Our target is the STAS domain of sulfate transporter 3.1 from Arabidopsis thaliana, and we began with an 80-residue helical minibinder.

Here is the target sequence: QYPSSRTVPGILILEIDAPIYFANASYLRERIIRWIDEEEERVKQSGESSLQYIILDMSAVGNIDTSGISMMVEIKKVIDRRALKLVLSNPKGEVVKKLTRSKFIGDHLGKEWMFLTVGEAVEAC

And here is the starting binder: SEKEEAEDREINLYMLAVFLILKMAIKNGPPDWDKLYKKLVRITRKYFKDSKKMQKRALKKVKKLVKKVKKKYEKKKAAQ

Structure prediction before any mutation:
Amino acid sequence: QYPSSRTVPGILILEIDAPIYFANASYLRERIIRWIDEEEERVKQSGESSLQYIILDMSAVGNIDTSGISMMVEIKKVIDRRALKLVLSNPKGEVVKKLTRSKFIGDHLGKEWMFLTVGEAVEAC
Amino acid sequence: SEKEEAEDREINLYMLAVFLILKMAIKNGPPDWDKLYKKLVRITRKYFKDSKKMQKRALKKVKKLVKKVKKKYEKKKAAQ
């Protein structure tokens, strides 16, 4: 099951449509990094605005385990090294609970970068 | 229905992207708001090219969001 992708100027939107477990964490990490590489190359060749944000649509992610959280940390580090910003969209309650309990929210991603709606995003900024 | 819920989620996700575009546009000083809005209209039509229903809904929300962000930006600039 591949993440799908969509773009708007400066933003890469990736949909994750499976739980993030040990069995698929490495696969998802590699696919996410490849999508980022391909988009950075595309905007370089096209002359469009450089990539600035990665939105991970987590609405279809039913659960996440400790390997999945470790993958999220690795992805955040990659995104940071490329001077990009990670935004999480529509995580389900169980995933929010686990990301909060694991300190992923707070240590790696500020709470203002995890949104349920655009209204929340406007309010936070 | 599940289809209507998926459409709502997709529009909300797109609107988050529009907000980030607006945030980027105001970071480096005042934008040309009319030009920015027209650009967002073109982006929105392309993004939702396969559904006129979703395109109309998204365009309504884009117009409202641009007005809200512009008002917030101008209020903040006037206070400096």

The site was a largely hydrophobic surface, running from target strand residues V8, I11, Y53 and I55 to a helix bearing V118 and V122. The binder laid its first helix across it, with the second and third helices at the edges. Every structure and binding effect that follows came from computer prediction, and none was measured at the bench.

## Design 1: L20P

With L20P in the binder's first helix, predicted binding was far weaker than for the starting design, our initial running best. The leucine had rested against target I11, Y53 and I55, whereas the proline variant could not be placed reliably. Proline lacks the backbone NH that a helix needs, so it probably disturbed the main binding helix.

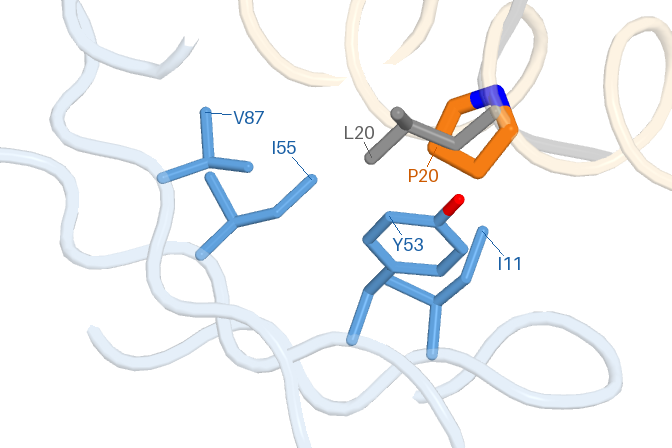
L20P is shown by target I11, Y53, I55 and V87, with the old side chain gray, the new one orange and target residues blue. Only one of the repeated predictions is pictured each time, with dashes for its possible hydrogen bonds; the description keeps to bonds found in a majority of the models.

## Design 2: L20Y and K68L

Pairing L20Y with K68L in the third helix was predicted to be neutral, so we kept the starting design. The tyrosine still met target Y53 but exchanged I11 and I55 for V87 and W113. The leucine, like the lysine before it, touched target V122. Elsewhere, binder M24 reached target G10, while binder E10 lost its salt bridge to target R6. Gains and losses may have cancelled.

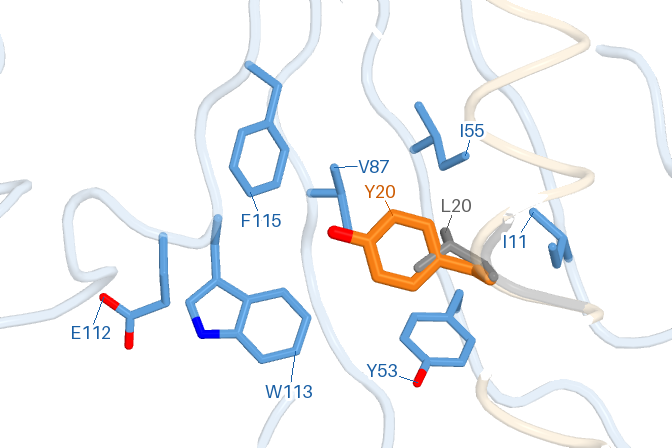
L20Y appears among target residues including I11, Y53, I55, V87 and W113.

## Design 3: R9Y and N12H

The design carrying R9Y and N12H, both in the first helix, was expected to be a much weaker binder and was dropped. Binder R9 had only grazed target S59 and N90, while N12 had hydrogen-bonded to the backbone of target L116 and V118. A histidine ring might fit there less well than an amide, but without a trustworthy pose we could not separate the mutations.

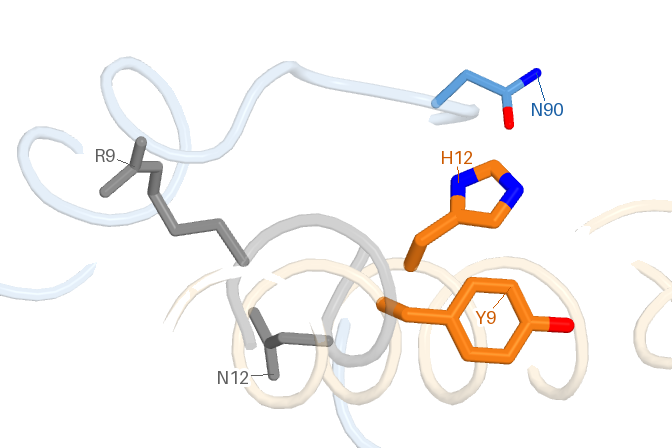
N12H and R9Y are shown with target N90, the old binder superimposed on the new pose.

## Design 4: K68F

K68F left predicted binding about the same and was not adopted. Phenylalanine took over the lysine's contact with target V122. Binder R9 gained a hydrogen bond to target S59, and binder K72 lost one to the target V122 backbone. The lysine's hydrocarbon stem apparently served that valine as well as a ring did.

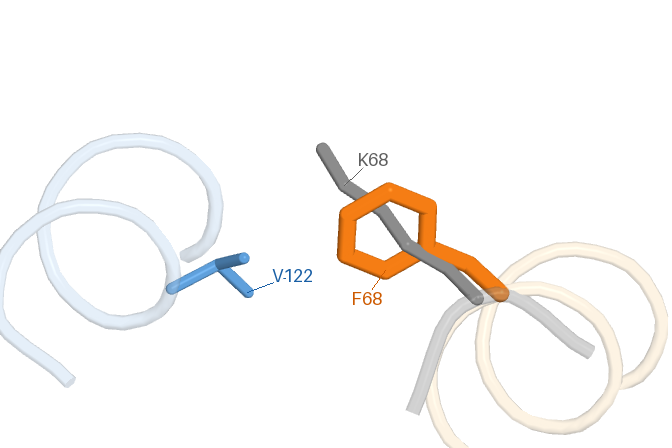
K68F is shown beside target V122.

## Design 5: N12Q and K52P

With N12Q and K52P, the binder was predicted to bind better and became the running best. Glutamine kept the hydrogen bond to the target L116 backbone but gave up the asparagine's bond to V118 and its contact with T117. Binder position 52, in a loop, had no lasting target contact before or after. The contacts did not explain the gain. Proline may have stiffened the loop, but neither mutation was tested alone.

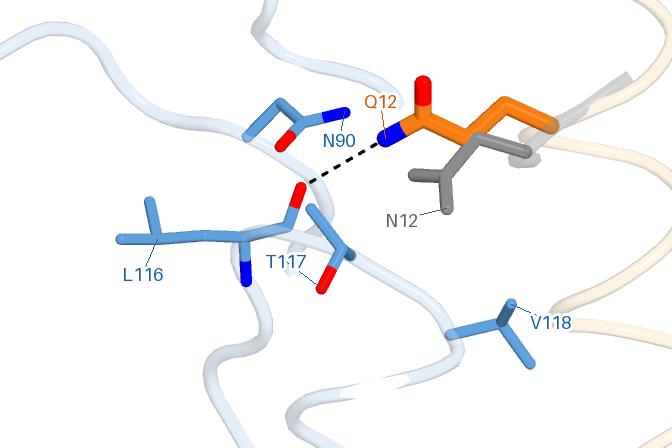
N12Q is drawn with target N90, L116, T117 and V118.

## Design 6: M24S

M24S, further along the first helix, was predicted to be neutral, and the running best stood. Methionine had leaned on target I11, Q52 and Y53, whereas serine hydrogen-bonded to Q52. Around target V8, binder A17 gained contact as I21 and I43 lost it. The new polar bond may have offset the lost packing.

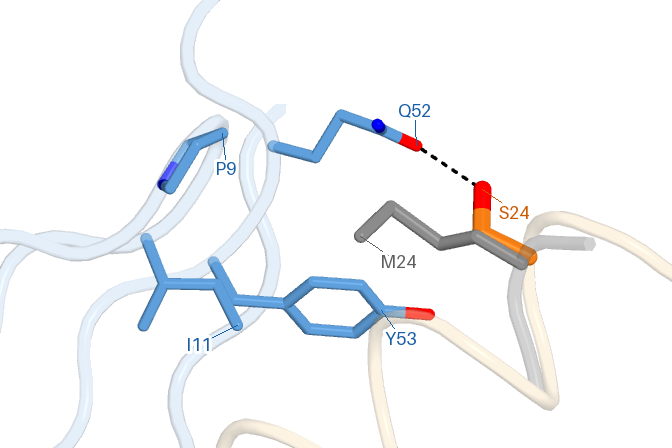
M24S is shown near target P9, I11, Q52 and Y53.

## Design 7: R9L and K72N

Together, R9L and K72N were predicted to be strongly deleterious, and we kept neither. In the running best, binder R9 had brushed target D57 and S59, and binder K72 had hydrogen-bonded to the backbone of target V122, E123 and C125. Asparagine may have been too short to replace that lysine, but no dependable complex emerged, and the leucine could also have been responsible.

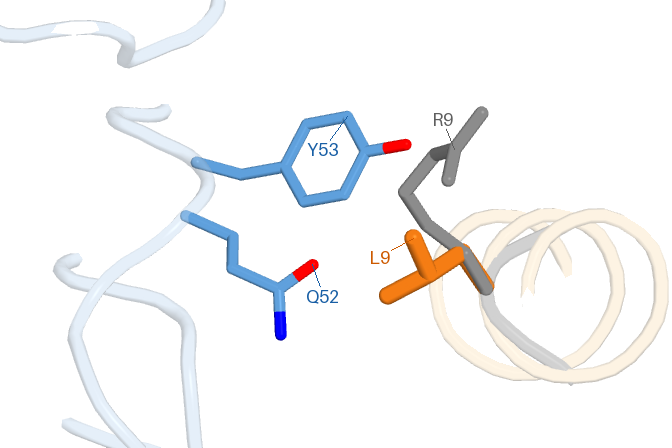
R9L appears with target Q52 and Y53, the old binder overlaid on the new pose.

## Design 8: Y47L

Predicted binding was weaker after Y47L in the second helix, so tyrosine stayed. Its ring had lain against target R6 and V8, while leucine scarcely reached R6, T7 and V8. Binder I21 and I43 also lost contact with target V8, and binder L65 with target V118. This edge of the site seemed to need the ring's reach and breadth.

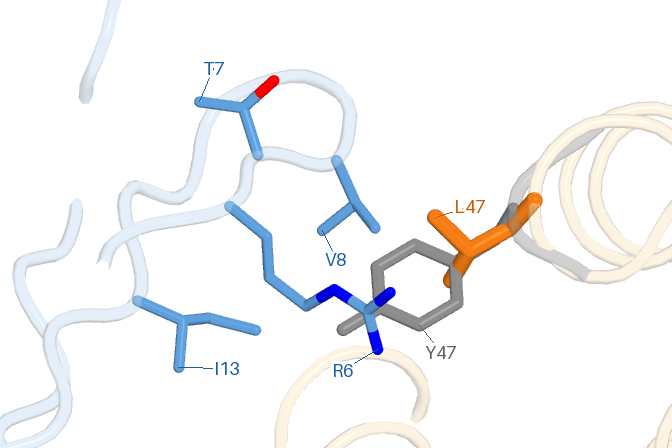
Y47L is drawn with target R6, T7, V8 and I13.

## Design 9: F19Q and K68F

When F19Q accompanied K68F, the design was predicted to bind far worse and was set aside. Binder F19, in the first helix, had nestled among target V118, A121, V122 and C125, with binder K68 also touching V122. The variant had no convincing placement. Since K68F alone had been neutral in the starting design, the likelier cause was putting polar glutamine against that hydrophobic patch.

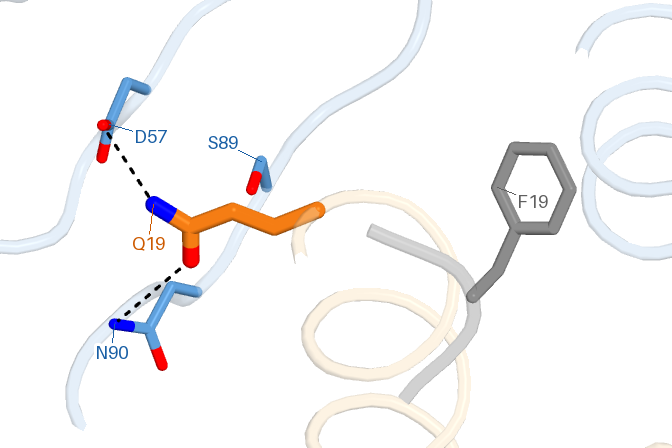
F19Q is shown with target D57, S89 and N90, the old binder aligned to the new pose.

## Design 10: I21Y

I21Y in the first helix was predicted to be beneficial, and it joined N12Q and K52P in the running best. Isoleucine had contacted target V8 and I11, while tyrosine covered V8 and P9. Binder A17 also gained target V8 and I13, and binder M24 gained target G10. Aromatic rings often sit well against proline, which may have helped seat the helix.

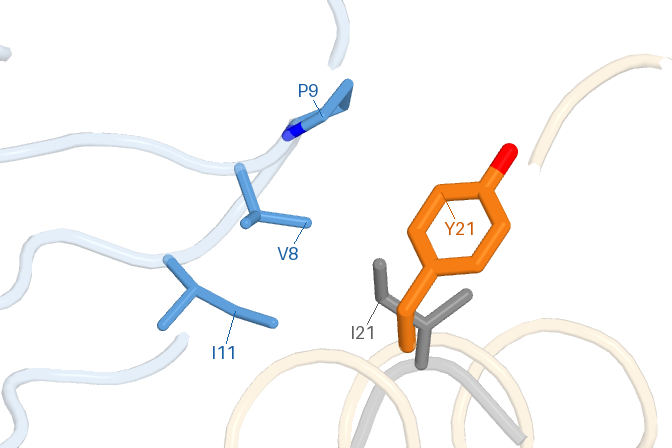
I21Y appears beside target V8, P9 and I11.

## Design 11: L13T

With L13T, also in the first helix, predicted binding was stronger, and we carried it into the running best. Leucine had pressed against target I13 and the charged D57. Threonine hydrogen-bonded to target D57, S89 and N90. Nearby, binder R9 settled against target S59 and N90, with a backbone hydrogen bond to the latter, although binder L16 lost target I55. A small hydroxyl-bearing side chain probably satisfied polar groups that leucine could only cover.

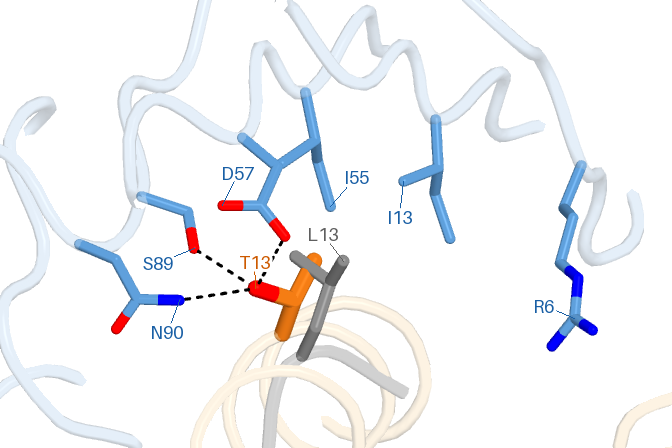
L13T is shown among target residues including I13, D57, S89 and N90.

## Design 12: R9Y and K76I

The design with R9Y and K76I was predicted to bind about as well as the running best and did not replace it. Tyrosine reproduced the arginine's contacts with target S59 and N90, including the backbone hydrogen bond. Binder position 76, in the third helix, only skimmed target C125 either way. That tolerance cast suspicion on N12H in design 3, though the surrounding sequence had since changed.

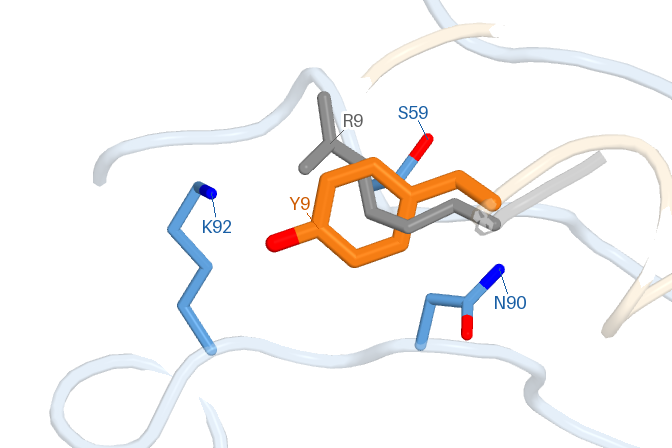
R9Y is drawn with target S59, N90 and K92.

## Design 13: Y14F and K72R

Combining Y14F and K72R left predicted binding essentially unchanged, and neither was retained. In the first helix, phenylalanine touched target V8 as tyrosine had, suggesting that the hydroxyl was dispensable. Arginine shifted the lysine's hydrogen bond from the backbone of target V122 to that of C125, so either long, basic side chain seemed able to reach this region.

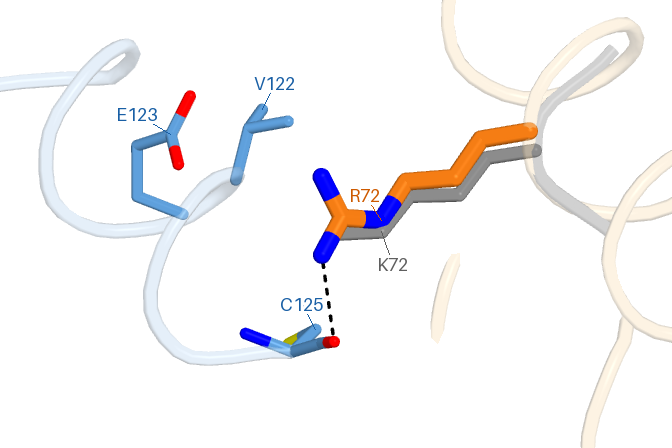
K72R is shown near target V122, E123 and C125.

## Design 14: L20W and M24H

With L20W and M24H, the design was expected to be a weaker binder, and the running best stood. Tryptophan kept target Y53 but traded I55 for V87, W113 and F115. Histidine hydrogen-bonded to target Q52 while giving up the methionine's contacts with G10, I11 and Y53. Earlier designs had tolerated similar exchanges with L20Y and M24S, so the extra bulk, or changing both positions at once, may have unsettled the helix.

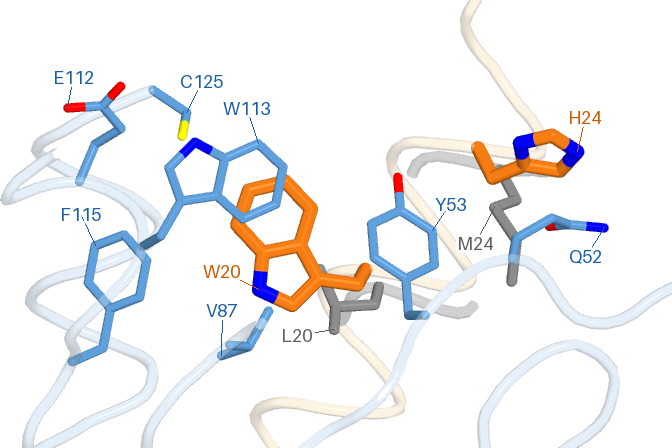
L20W and M24H appear with target residues including Q52, Y53, V87, W113 and F115.

## What the predictions favored

The overall best was design 11, carrying N12Q, L13T, I21Y and K52P. It was predicted to bind far better than the start, with a confidently modelled interface.

Here is its sequence: SEKEEAEDREIQTYMLAVFLYLKMAIKNGPPDWDKLYKKLVRITRKYFKDSPKMQKRALKKVKKLVKKVKKKYEKKKAAQ

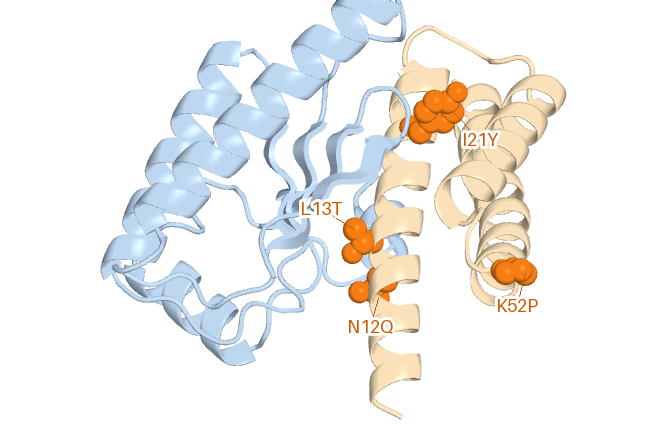
The whole final complex shows the target in pale blue and the binder in pale orange, with side chains that differ from the start as orange spheres.

So what did this target want? The predictions favored a first helix with a hydrophobic face: binder L16 and L20 on the target strands, F19 against the target helix, and Y21 over target V8 and P9. Beside that face they favored polar partners, especially the small T13 at target D57, S89 and N90. Binder Q12 offered an amide to target N90 and the L116 backbone, though its benefit was never separated from that of P52.

On the flanks, the predictions favored aromatic Y47 over leucine and accepted lysine or arginine at binder position 72. Binder positions 14, 24 and 68 allowed some variation. The things to avoid were proline within the binding helix, a smaller side chain at 47 and probably a polar one at 19. Histidine at 12 and the pairs R9L with K72N and L20W with M24H also deserved caution, although that evidence came only from combined mutations.